# Designing a nanobody against a heavy-metal-associated domain

A glutamine near the end of a helix sits at the centre of this binding site, between the helix face and a neighbouring loop and strand. The target is a heavy-metal-associated domain-containing protein from Bacteroidota.

Target sequence: MAKKTFQISGLHCQHCVSKVKNAIQQFEGVNKVLISNENDMVTVEAENIPDIAVLNDLLEDLGSYKLSESS

Starting nanobody: QVQLQESGGGLVQAGGSLRLSCAASGSTDDINIMGWYRQAPGKEREFVATINSFGNPRYADSVKGRFTISRDNAKNTVYLQMNSLKPEDTAVYYCAVELLLYGSWDDEPDYWGQGTQVTVSS

A model of the two together, with the target as the first chain:
């Protein structure tokens, strides 16, 4: 089980948090998504972490959410 | 509030099988992760398995290949099929849930069941 943390923009409410968590957790092999208290970081727990481009395509359809690589 | 009721525990010989069930009731609309933890006498409670609402599981290394977690979202029920049981699996098994609306780094369950005893004799 691997973990990867991304920066995220556009998370302004609890409903937004729920939408992003559900969207990413739906991917095969993704077990859990954790979102930081400041709503600015997303950790994905999965056997295979989806590529950031794939995740951003999903999030673009969902709303104004965007992941970027953590430095 | 979420209430959790475990069932299916008992006494079994080494090499045997048991199936645990846990039904959630109350305010169940926001359940995200359902899972099982266990605590042996004199030890800390440990992770066994979780499953998310889309059916994606995670297992502790000590149970991989022997235990299978599944869930029925319509019944808000999670199951643990335990095969090839060992005396080391003897513990109280707790059902636990994590709610979707709590978006934090906190990787801990929000609600716990009362526990069900599993005893594996040699």
């Amino acid at each position: 089980m691997a973990k990867k943390t991304f920066q995220i923009s556009g998370l302004h409410c609890q409903h937004c948090v729920s939408k992003v968590k559900n969207a990413i957790q739906q991917f095969e092999g993704v077990n859990k998504v954790l979102i930081s208290n400041e709503n600015d970081m997303v950790t994905v727990e999965a056997e295979n972490i989806p590529d950031i481009a794939v995740l951003n395509d999903l999030l673009e359809d969902l709303g104004s959410y965007k992941l970027s690589e953590s430095s | 509030q979420v209430q959790l009721q475990e069932s299916g525990g008992g006494l079994v010989q080494a090499g045997g099988s048991l199936r645990l069930s846990c039904a959630a009731s109350g305010s169940t609309d926001d359940i995200n992760i359902m899972g099982w933890y266990r605590q042996a006498p004199g030890k800390e409670r440990e992770f066994v398995a979780t499953i998310n609402s889309f059916g994606n599981p995670r297992y502790a290394d000590s149970v991989k290949g022997r235990f299978t977690i599944s869930r029925d979202n319509a019944k808000n029920t999670v199951y643990l099929q335990m095969n090839s049981l060992k005396p080391e699996d003897t513990a109280v098994y707790y059902c636990a849930v994590e709610l979707l609306l709590y978006g934090s780094w906190d990787d801990e369950p929000d609600y716990w069941g009362q526990g069900t005893q599993v005893t594996v004799s040699s």

All structures and binding effects described here come from computation, not experiment. Numbering runs sequentially along each chain, not by an antibody scheme. Every mutation is in the nanobody, mostly around its binding loops, CDR1 to CDR3. Each design is built on and compared with the running best, initially the starting nanobody.

## Design 1: N52A

Problem: What does N52A do in CDR2?

Solution: Predicted binding is greatly reduced. Asn52 hydrogen-bonds to the backbone of target Gln25, Val30 and Asn31. Alanine's methyl group cannot, which probably explains why no reliable pose emerges.

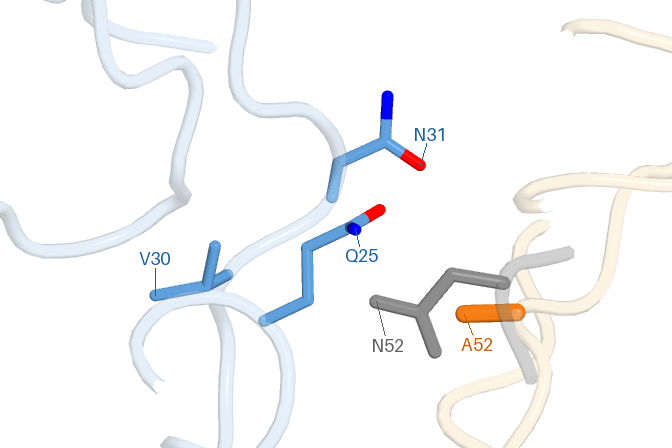
N52A beside target Gln25, Val30 and Asn31, with the old side chain gray, the new one orange and target residues blue. Only one of the repeated predictions is pictured each time, with dashes for its possible hydrogen bonds; a bond that most other predictions lack is treated as absent in the text.

## Design 2: F54L, W105T

Problem: How do F54L in CDR2 and W105T in CDR3 fare?

Solution: The predicted loss is large. Phe54 rests against target Asn22, Gln25 and Gln26, while Trp105 covers target Leu34, Ser36, Met41 and Thr43. Removing both rings plausibly sacrifices packing, though the variant cannot be placed with confidence.

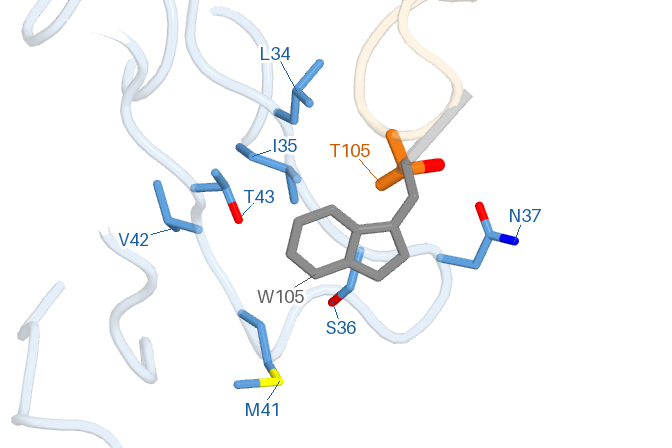
W105T, overlaid on the earlier pose, near target Leu34, Ser36, Met41 and Thr43.

## Design 3: F54Y, W105I

Problem: What about F54Y with W105I?

Solution: This pair is predicted to impair binding. Tyrosine retains a ring for the target helix, while isoleucine offers the strands less surface than tryptophan. The pose is uncertain, and neither mutation can be singled out.

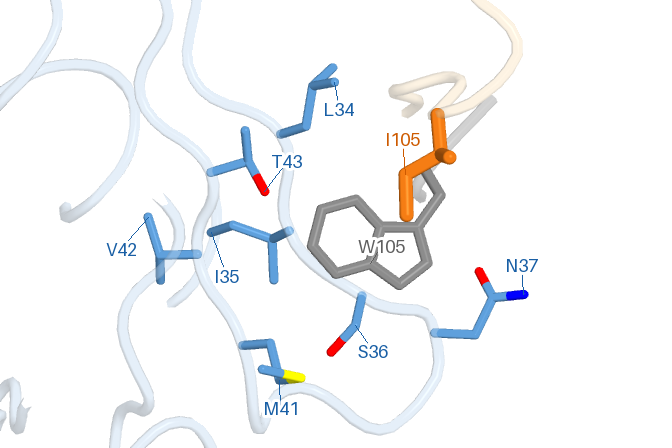
W105I, overlaid on the earlier pose, near target Leu34, Ser36, Met41 and Thr43.

## Design 4: N56S, L101G

Problem: What follows from N56S in CDR2 and L101G in CDR3?

Solution: Predicted affinity decreases sharply, with no dependable pose. Asn56 hydrogen-bonds to the backbone of target Gln25, Phe27 and Val30, a span serine may be too short to bridge. Glycine also removes the Leu101 side chain that lies against target Ser18.

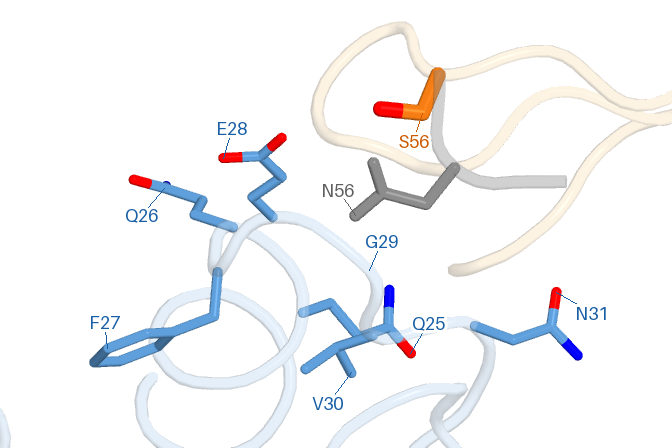
N56S beside the target segment from Gln25 to Asn31.

## Design 5: F54Y

Problem: What does F54Y do alone?

Solution: Predicted binding is reduced. Only a hydroxyl is added to the ring facing the target helix, and the unresolved pose leaves the cause unclear. This mutation could account for design 3's loss without W105I.

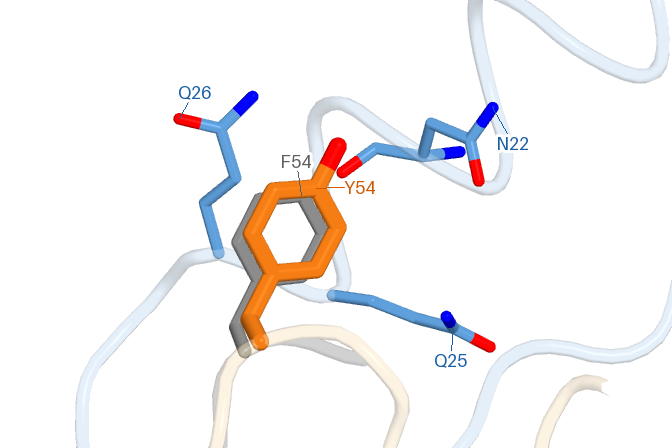
F54Y beside target Asn22, Gln25 and Gln26.

## Design 6: N32H, E98Q

Problem: How does N32H in CDR1 combine with E98Q in CDR3?

Solution: A large predicted loss results. Asn32 hydrogen-bonds to target Gln25, and Glu98 forms a salt bridge with target Lys32. Histidine changes the shape of the former and glutamine neutralizes the latter. Either could explain the lack of a trustworthy pose.

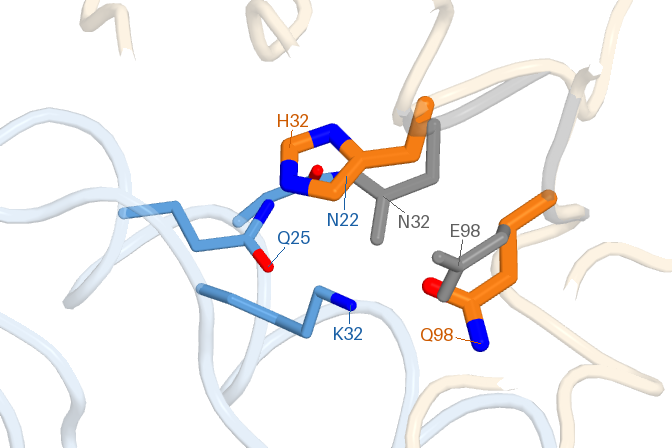
N32H and E98Q, overlaid on the earlier pose, near target Asn22, Gln25 and Lys32.

## Design 7: F54S, P57V

Problem: What happens with F54S and P57V in CDR2?

Solution: Predicted affinity decreases. Ser54 packs only against target Gln26, and Val57 gives up proline's faint contact with target Met1 and Asn31. Nanobody Ser53 gains a hydrogen bond to target Gln25, but Asn52 loses its bond to that residue's backbone, apparently a poor exchange.

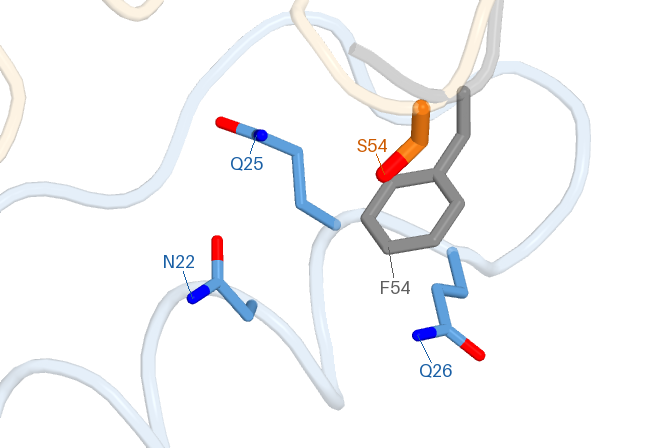
F54S beside target Asn22, Gln25 and Gln26.

## Design 8: G103A, D107E

Problem: How do G103A and D107E in CDR3 affect binding?

Solution: They are predicted to impair it. Ala103 just grazes target Asn37. The longer Glu107 still packs against target Leu34 but pairs with target Lys3 in place of Lys32, suggesting that reach matters as well as charge.

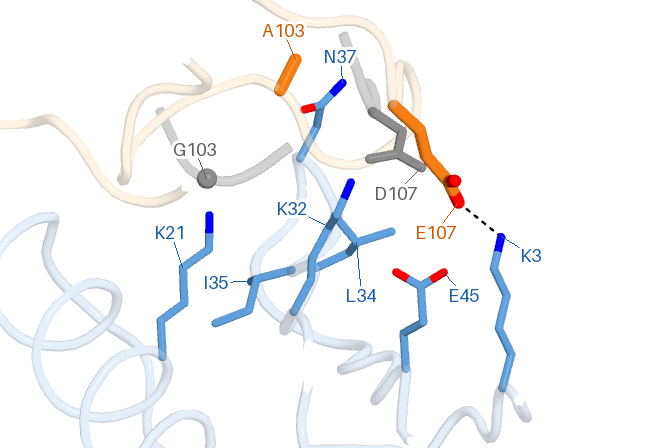
D107E and G103A near target Lys3, Lys32, Leu34 and Asn37.

## Design 9: D106T

Problem: What does D106T do in CDR3?

Solution: Predicted binding is improved, and D106T joins the running best. Asp106 has no lasting target contact, and Thr106 merely brushes target Leu34, so contacts explain little. Removing a charge or adjusting the loop's shape may help.

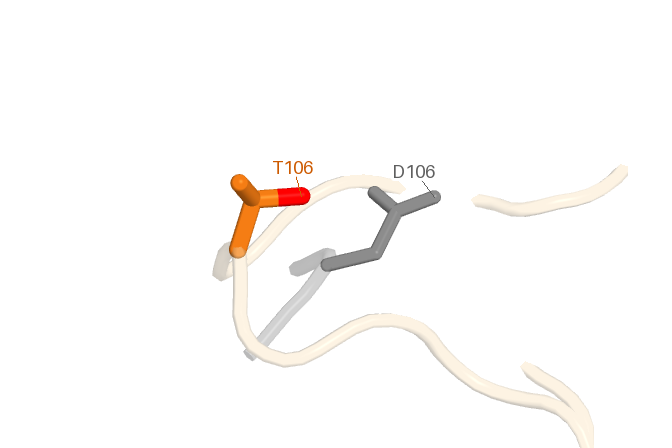
D106T, with no target residue close enough to draw.

## Design 10: I33Y, I51T

Problem: What comes of I33Y by CDR1 and I51T in CDR2?

Solution: The result is a predicted loss. Tyr33 keeps isoleucine's packing on target Lys32 and adds hydrogen bonds to target Gln25 and the Val33 backbone. Position 51 still only skims target Asn31. Elsewhere, nanobody Lys64 pairs with target Glu47 and Ser104 bonds to the target Ile35 backbone, but Leu101 leaves target Ser18 and Asp107 loses a salt bridge to target Lys3. New contacts need not mean a better fit.

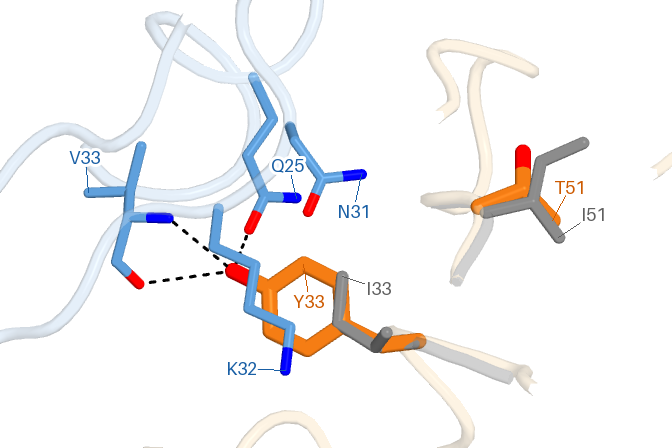
I33Y and I51T near target Gln25, Asn31, Lys32 and Val33.

## Design 11: F54R

Problem: How does F54R fare?

Solution: Predicted affinity falls steeply, and no convincing pose remains. A flexible, charged side chain probably cannot reproduce the flat ring's fit against target Asn22, Gln25 and Gln26.

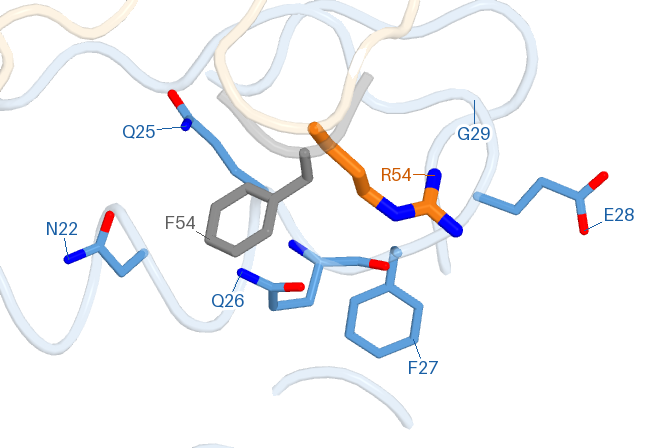
F54R near target Asn22, Gln25 and Gln26.

## Design 12: E98P, Y102R, S104P

Problem: What do E98P, Y102R and S104P do to CDR3?

Solution: They are predicted to impair binding severely, leaving the pose undetermined. Pro98 cannot pair with target Lys32. Tyr102 has no stable target contact to lose and Ser104 only grazes target Leu34, but the prolines may distort the loop.

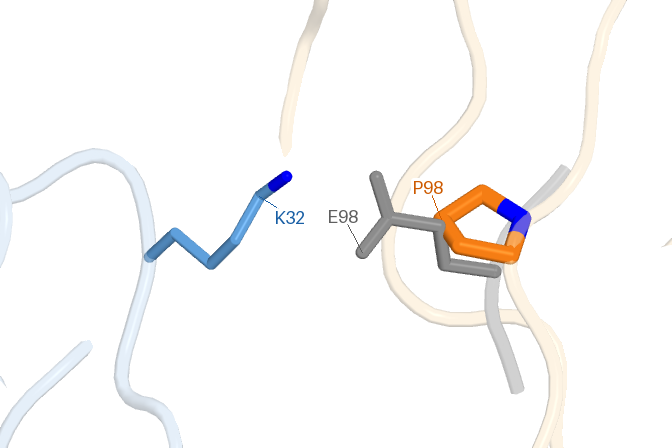
E98P, overlaid on the earlier pose, near target Lys32.

## Design 13: T50N, N56Q, Y102S

Problem: What about T50N and N56Q around CDR2, with Y102S in CDR3?

Solution: Predicted affinity increases, and all three enter the running best. Asn50 preserves threonine's hydrogen bond to target Asn31. Gln56 keeps the bond to the target Phe27 backbone, swaps those to Gln25 and Val30 for Gly29, and packs against target Glu28 and Val30. Position 102 stays out of steady contact. No single mutation can be credited.

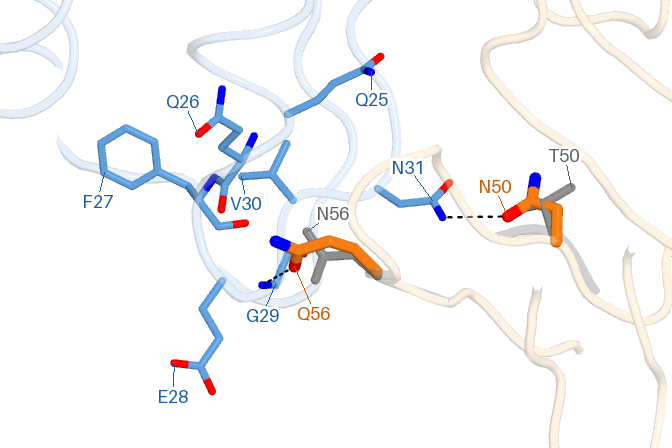
N56Q and T50N beside the target segment from Gln25 to Asn31.

## Design 14: Q56N, S104N

Problem: What happens when Q56N accompanies S104N in CDR3?

Solution: There is a predicted gain, and this becomes the running best. Asn56 recovers its bonds to the backbone of target Gln25 and Val30. Asn104 lightly touches target Asn37, without Ser104's main-chain bond to target Ile35. Asparagine may suit position 56 better than glutamine, but S104N could also be responsible.

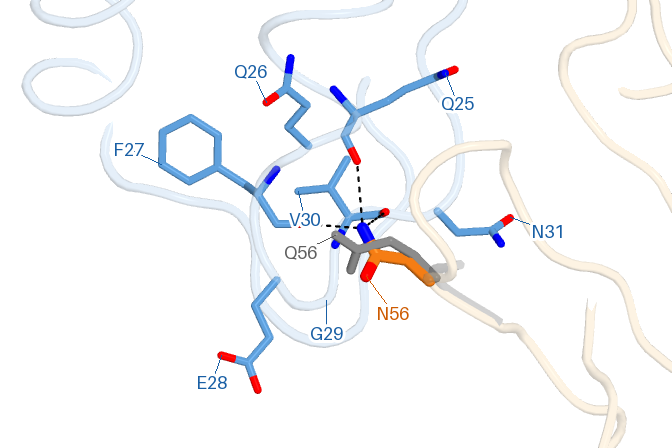
Q56N beside the target segment from Gln25 to Asn31.

## Design 15: F54Y, N56V

Problem: How does F54Y fare alongside N56V?

Solution: Predicted binding is much reduced. Tyr54 hydrogen-bonds to target Gln26 but leaves target Asn22. Val56 packs against target Gly29, Val30 and Asn31, yet its side chain cannot hydrogen-bond. Nanobody Asn52 also loses the target Gln25 backbone, and Arg58 its packing on target Asn31. Nonpolar contact seems a poor substitute for this network.

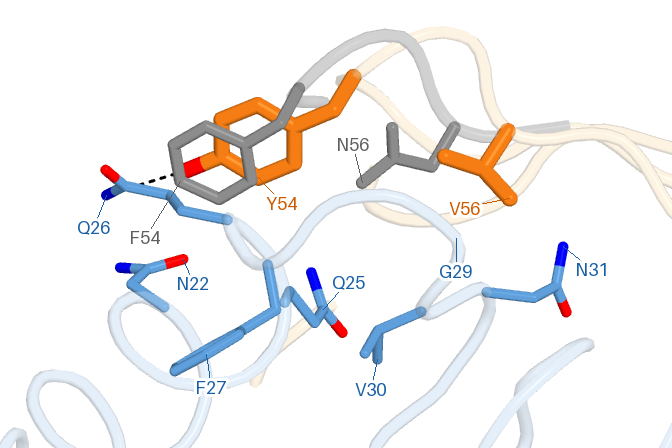
N56V and F54Y near target Asn22, Gln25, Gln26, Val30 and Asn31.

## Design 16: I33F, F54N, R58H

Problem: What follows from I33F with the CDR2 mutations F54N and R58H?

Solution: The predicted loss is severe, with no credible pose. Phe33 adds bulk beside target Lys32, and Asn54 removes the ring from the target helix. Histidine, shorter and mostly neutral, is unlikely to maintain Arg58's salt bridge with target Glu45.

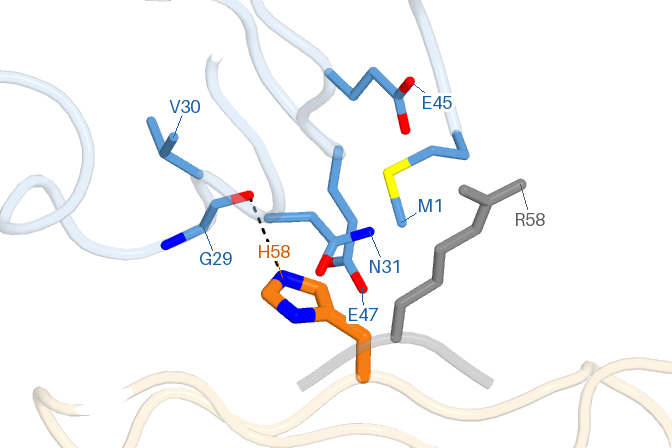
R58H near target Met1, Asn31 and Glu45.

## Design 17: F54L, R58L

Problem: What do F54L and R58L do together?

Solution: Predicted affinity decreases greatly. Leu58 still packs against target Met1 and Asn31 but cannot pair with target Glu45. Leu54 misses target Asn22, and nanobody Asn52 and Asn56 both release the target Gln25 backbone, suggesting that CDR2's contacts depend on one another.

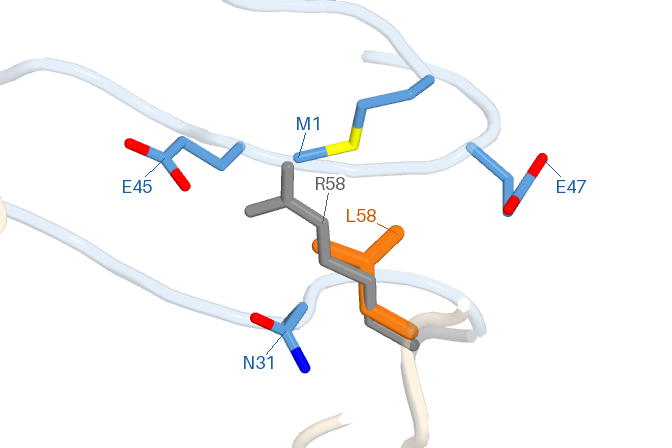
R58L near target Met1, Asn31 and Glu45.

## What the predictions favor

Design 14 is best overall, carrying T50N, Y102S, S104N and D106T. Its modelled interface is confident, and its predicted binding is far better than the starting nanobody's.

Final nanobody: QVQLQESGGGLVQAGGSLRLSCAASGSTDDINIMGWYRQAPGKEREFVANINSFGNPRYADSVKGRFTISRDNAKNTVYLQMNSLKPEDTAVYYCAVELLLSGNWTDEPDYWGQGTQVTVSS

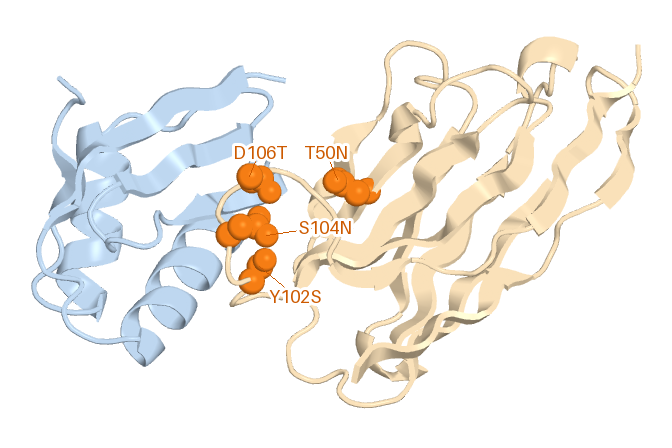
The final complex, with the target pale blue, the nanobody pale orange and side chains that differ from the start as orange spheres.

The predictions favor amides facing the target's exposed backbone from Gln25 to Asn31: asparagine at nanobody position 52, and asparagine or possibly glutamine at 56. They favor phenylalanine at 54 against the helix, where every design with a replacement shows a predicted loss.

Evidence elsewhere comes mostly from combined mutations. It supports keeping nanobody Arg58 opposite target Glu45, Glu98 and Asp107 opposite target Lys32, and Asn32 beside target Gln25. Nanobody Ile33, Leu100, Leu101 and Trp105 supply packing, although their individual contributions are untested.

Avoid small or nonpolar residues at 52 and 56, extra bulk at 33, and the loss of charged partners. The room for predicted gains appears to lie at position 50 and the lightly engaged CDR3 positions 102, 104 and 106, which end up small, polar and uncharged. Of those mutations, only D106T shows a predicted gain on its own.